# Designing a nanobody against ketosteroid isomerase

The target, a ketosteroid isomerase from Actinomycetota: MDLSPEHDQLIDRLITAIQAADTEGVRAIYAPDARIWHNFDEREQTVDENLATLLDLHRRATGITYTEIQRYDAPGGCIEQHVLVGQAKGGPLRIPAMIRFWITDGRITRLEEYLDTRQALVMYTG

The starting nanobody: EVQLVESGGGLVQPGGSLRLSCAASGFTNPIAVMGWFRQAPGQEREFVALIVLRGNVTDYEDSAKGRFTISRDNAKNTVYLQMNSLKPEDTGVYFCAAEEIGFGGSGDYDYWGQGTQVTVSS

Predicted complex (target, then binder):
């Protein structure tokens, strides 16, 4: 696997910032016109919309941690497989996901995330 | 001013159907989740169904599974509760509730409607 160390380090900084609810740290990693897409609604979020989603995640769950991380090289960027874990009011949160990143000049220009939203229901039940 | 307005309640015979609507307005932030709750006289309000607006993922209390369907119009902040095979035990006031996406909320439902009466009786 020929994953770029630069890409690997960029995504490490991203997940660290996400785990810490560091919205300005996350913003610094996105290109200003980046688009964030999820398979479950097929809409493209702006950076500001994605940061609001990040804050909502931390509102609904504690102990947000990325585990079981595997990364692979991909054209124009990389792919990460992981499991997001945490504690939500409805019980333990465990969301396996896959993210495809496009990276230009050290910034994420596009992100596509695939996950099963039923695994996130514990953030809304209880 | 945030408002949730329920409609569609009424009197129906056992085995009948009703469709409730909840129209949401006045929200300054996107709505994260909407839900339906019911309250029978002398009882605590109980969860019936919810829908997470991003992705339209749904959940139901056990007695509603297979009989009730929560849905929404993707173009507007309106949710529906289709209630089939109604039973006398379904009688109560049905409330719509919603939570916004954003900072500083508790993660509980922030807003509630006034309720609409559903009566299942022969």

The target site includes a helix bearing Ala52, Leu55, Asp56, Arg59 and Arg60, another bearing Thr117, Arg118, Leu121 and Tyr124, and a strand and loop bearing His38, Phe40 and Asp41. The binder's CDR3 meets the first helix, its CDR2 spans the other two parts, and its CDR1 places Val33 on target Tyr124.

Numbering runs sequentially along each chain, without an antibody scheme. All structures and binding effects here are computed, not measured.

1. V57L raises predicted affinity over the starting design and becomes the running best. In CDR2, leucine rests against target Thr117, Arg118 and Leu121, as valine does. Its extra carbon may fill that surface better, outweighing the loss of a backbone hydrogen bond from binder Glu100 to target Arg59.

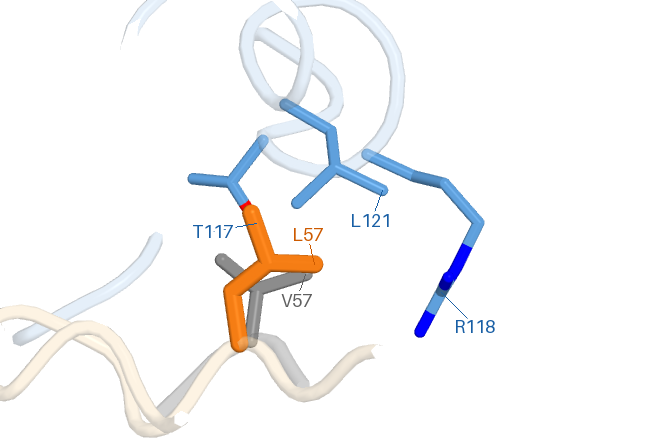
V57L beside target Thr117, Arg118 and Leu121, with the old side chain gray, the new one orange and target residues blue. Only one of the repeated predictions is pictured each time, with dashes for its possible hydrogen bonds; the text counts only contacts that most of the models share.

2. E99K/G102D is predicted to bind far worse than the running best. In CDR3, Glu99 originally forms a salt bridge with target Arg60, and the Gly102 backbone hydrogen-bonds to target Asp56. The variant cannot be placed reliably on the target. Repulsion is a plausible cause, since each mutation matches the charge of its former partner.

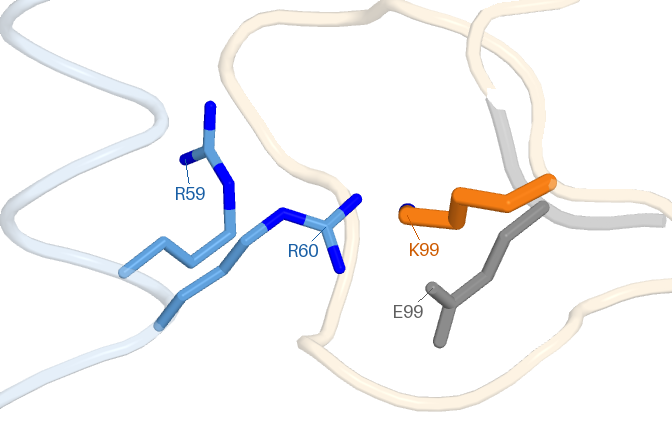
E99K with target Arg59 and Arg60.

3. With G102K/G105W, computed binding goes down. Lys102 gives up glycine's bond to target Asp56 and lies against target Arg59, bringing positive charges together. That cost may exceed the gains from binder Trp105 touching target Ala61 and binder Ser106 hydrogen-bonding to Arg59.

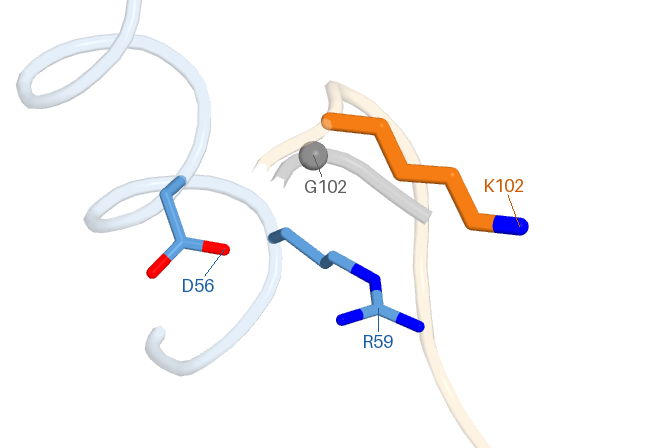
G102K with target Asp56 and Arg59.

4. I101H/G104Y comes out far behind in the prediction. Beforehand, binder Ile101 leans on target Asp56 and the Gly104 backbone bonds to target Arg59. The variant has no dependable bound structure, so new contacts cannot explain the result.

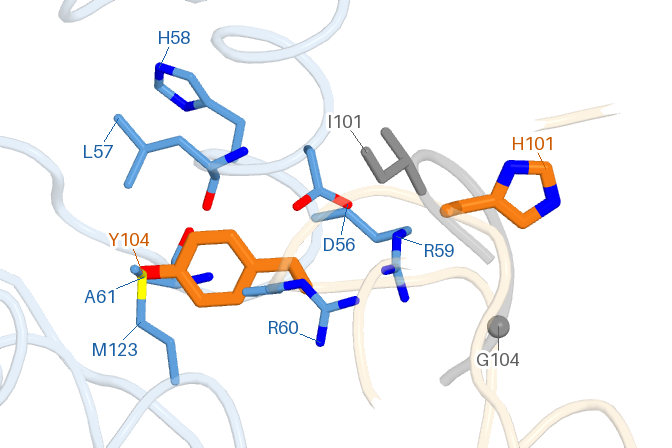
I101H/G104Y overlaid on the earlier design's pose, with target Asp56 through Ala61 and Met123.

5. G55L/I101L is a better predicted binder, and both mutations carry forward. In CDR2, Gly55 only grazes target Phe40 and Asp41, whereas leucine reaches Phe40, Thr117 and Tyr124, a largely nonpolar patch suited to its side chain. Binder Leu101 keeps the contact with target Asp56 and adds Ala52. Either mutation, or both, could supply the gain.

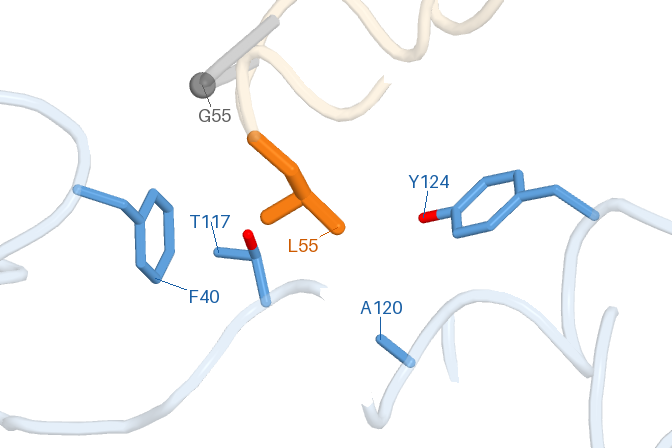
G55L with target Phe40, Thr117, Ala120 and Tyr124.

6. V33L/G105Q leaves predicted affinity about level and is not kept. In CDR1, Leu33 meets target Tyr124 just as valine does, while binder Gln105, like glycine, only brushes target Arg59. The larger side chains find no new partners.

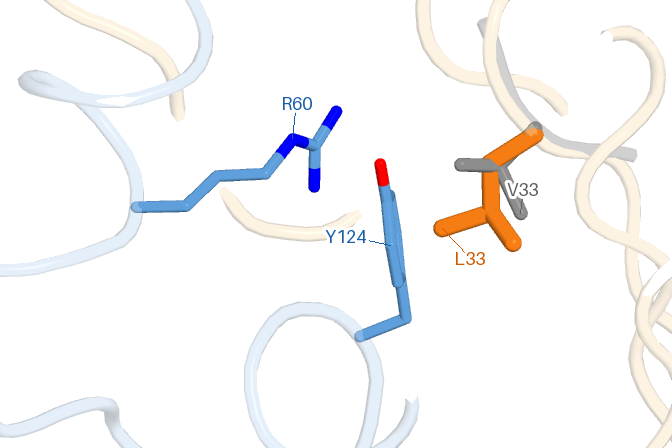
V33L with target Arg60 and Tyr124.

7. Predicted affinity falls with N29F. Neither asparagine nor phenylalanine at this CDR1 position touches the target consistently, so the contacts leave the loss unexplained.

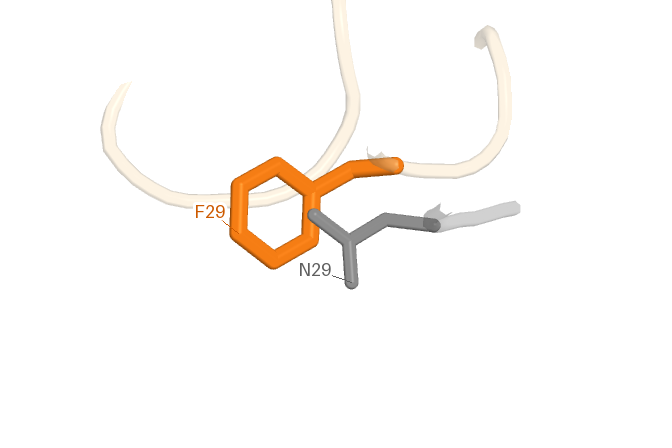
N29F, with no target residue near enough to draw.

8. E99W/S106D is a much poorer predicted binder. In the running best, Glu99 forms salt bridges with target Arg59 and Arg60; tryptophan merely lies against Arg60. Binder Asp106 loses serine's faint contact with Arg59. That arginine gains a backbone hydrogen bond from binder Glu100 and a salt bridge with binder Asp110, but these apparently do not compensate.

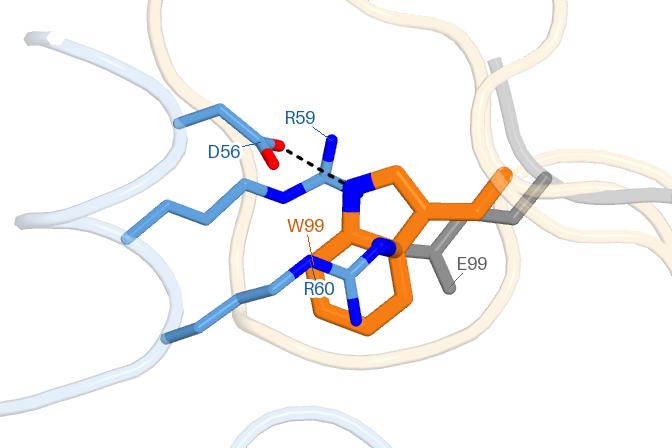
E99W with target Asp56, Arg59 and Arg60.

9. L55V/E100R sends computed binding sharply down. The shorter binder Val55 retains target Phe40 and Thr117 but loses Tyr124. Binder Arg100 lacks glutamate's light touch on target Arg59 and adds positive charge to a loop facing arginines. Either change may hurt, despite a new hydrogen bond from binder Ser106 to the target Met123 backbone.

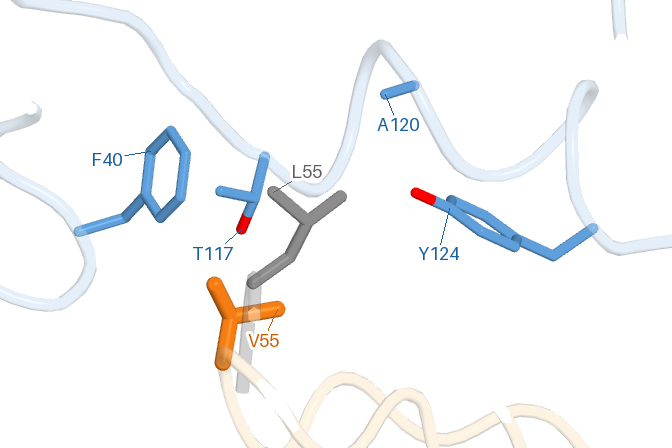
L55V with target Phe40, Thr117, Ala120 and Tyr124.

10. L55F/L101I is predicted to bind worse. Binder Phe55 keeps leucine's partners and adds target Ala120, while Ile101 loses target Ala52. The rigid ring may fit less comfortably, or isoleucine's branching may suit the helix less well; this pair cannot separate the two.

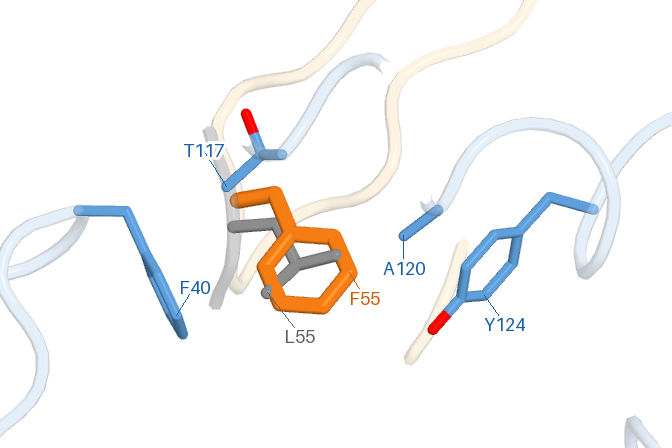
L55F with target Phe40, Thr117, Ala120 and Tyr124.

11. For E99Y/G104Y, predicted affinity falls steeply. Binder Tyr99 contacts target Arg59 and Arg60 and hydrogen-bonds to the latter, but the salt bridges are gone. Binder Tyr104 reaches target Leu55, and binder Asp59 gains target Thr125. The loss despite these additions suggests that this part of CDR3 accommodates large rings poorly.

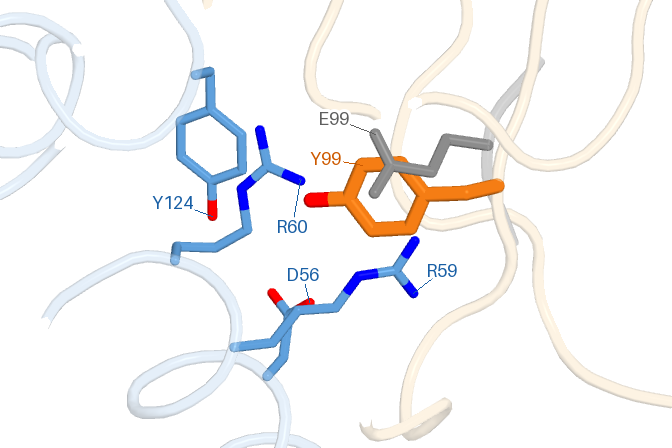
E99Y with target Asp56, Arg59, Arg60 and Tyr124.

12. E99Q/G107P comes out ahead in the prediction and becomes the running best. Binder Gln99 trades the salt bridges for a hydrogen bond to target Arg60. Pro107 sits against target Arg59 and Arg60, where glycine only skims Arg59, and the binder's Gly104 backbone regains its bond to Arg59. Proline may also steady the loop. Negative charge at 99 is therefore dispensable, at least alongside this proline.

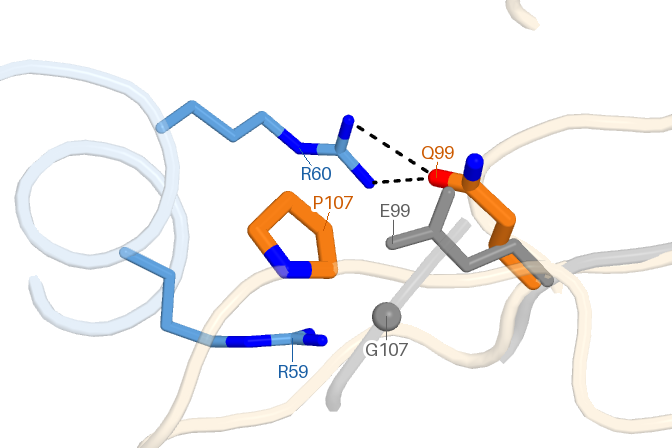
E99Q/G107P with target Arg59 and Arg60.

13. Computed binding is about unchanged with L55M/L101V, so the running best stays. Binder Met55 exchanges target Tyr124 for Ala120, Val101 loses target Ala52, and binder Arg54 adds packing against target Asp41. Flexible methionine may adapt to the patch. The tie also cautions against blaming variants 9 and 10 solely on lost Tyr124 or Ala52 contacts.

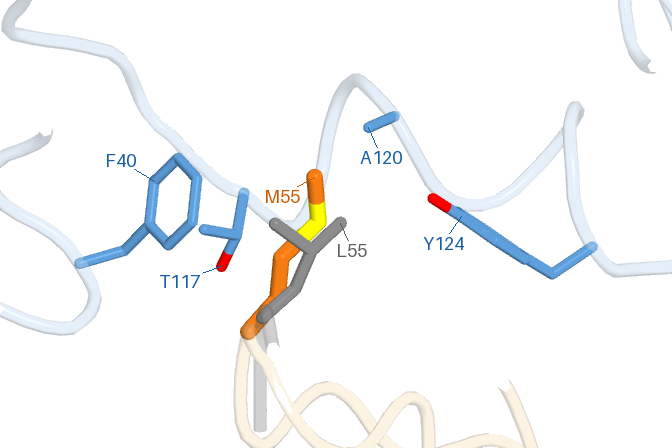
L55M with target Phe40, Thr117, Ala120 and Tyr124.

14. R54Y/G105D is predicted to bind about as well and is not adopted. In CDR2, Arg54 hydrogen-bonds to target His38, rests on Phe40 and pairs with Asp41. Tyrosine instead contacts target Thr53 and Tyr124, hydrogen-bonding to Asp56 and Tyr124. Binder Asp105 and Asp59 form salt bridges with target Lys89 and Arg118, respectively, and further hydrogen bonds appear, but binder Pro107 leaves both its arginines. Gains and losses seem to cancel.

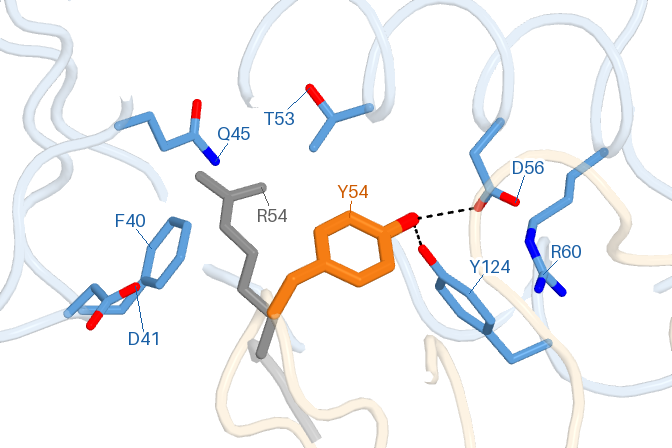
R54Y with target residues including Phe40, Asp41, Thr53, Asp56 and Tyr124.

15. V52P/G102Y makes a far poorer predicted binder. In CDR2, Pro52 retains valine's contact with target Tyr124. Binder Tyr102 presses on target Ala52, where glycine lightly skirts the helix, and the bond from binder Gly104 to target Arg59 disappears. The ring may displace CDR3, although proline could also strain CDR2.

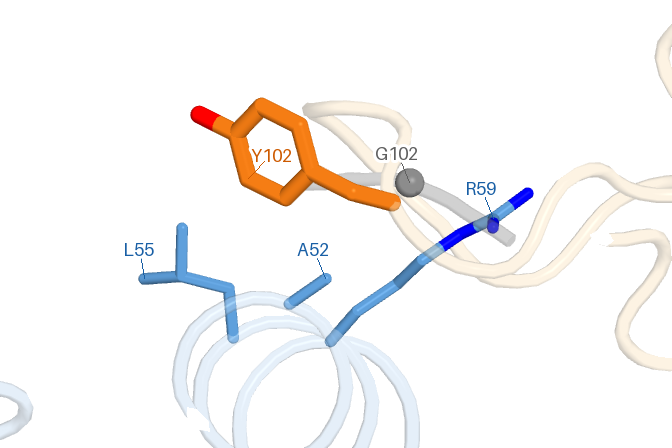
G102Y with target Ala52, Leu55 and Arg59.

16. L55H lowers predicted affinity. Histidine keeps leucine's contacts with target Phe40, Thr117 and Tyr124 and adds a hydrogen bond to Tyr124, while binder Gly104 loses its bond to target Arg59. Burying a polar ring in this patch probably costs more than the new bond repays.

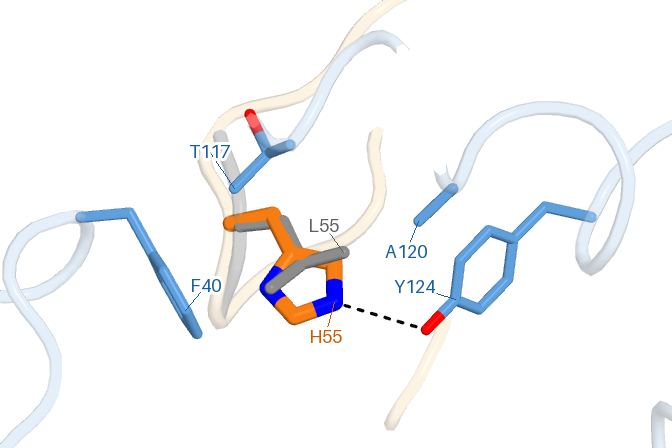
L55H with target Phe40, Thr117, Ala120 and Tyr124.

The best design overall is variant 12, which carries G55L/V57L/E99Q/I101L/G107P. It is predicted to bind far better than the start, with a confidently modelled interface.

Its sequence: EVQLVESGGGLVQPGGSLRLSCAASGFTNPIAVMGWFRQAPGQEREFVALIVLRLNLTDYEDSAKGRFTISRDNAKNTVYLQMNSLKPEDTGVYFCAAQELGFGGSPDYDYWGQGTQVTVSS

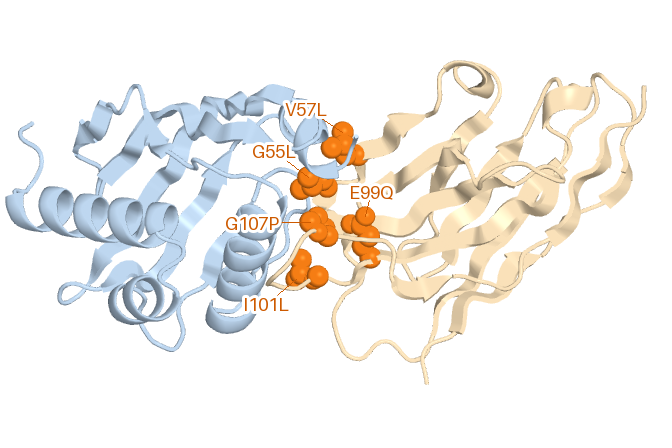
The final complex, with the target pale blue, the binder pale orange and side chains that differ from the start as orange spheres.

For this target, the predictions favor nonpolar, nonaromatic side chains at two CDR2 positions: leucine at 57 against target Thr117, Arg118 and Leu121, and leucine, or perhaps methionine, at 55 beside target Phe40. Binder Val33 and Val52 cover target Tyr124. Binder Arg54 pairs with target Asp41, though a tyrosine-containing variant does about as well.

In CDR3, they favor an aliphatic residue at 101 against target Asp56, and Gln99 together with Pro107 against the Arg59–Arg60 pair. Binder Phe103, never varied, covers target Leu55. They also favor keeping glycine at binder positions 102 and 104, and avoiding histidine at 55 and phenylalanine at 29. Lysine or large rings at 99, arginine at 100, and valine or phenylalanine at 55 also look unfavorable, though that evidence comes only from paired mutations.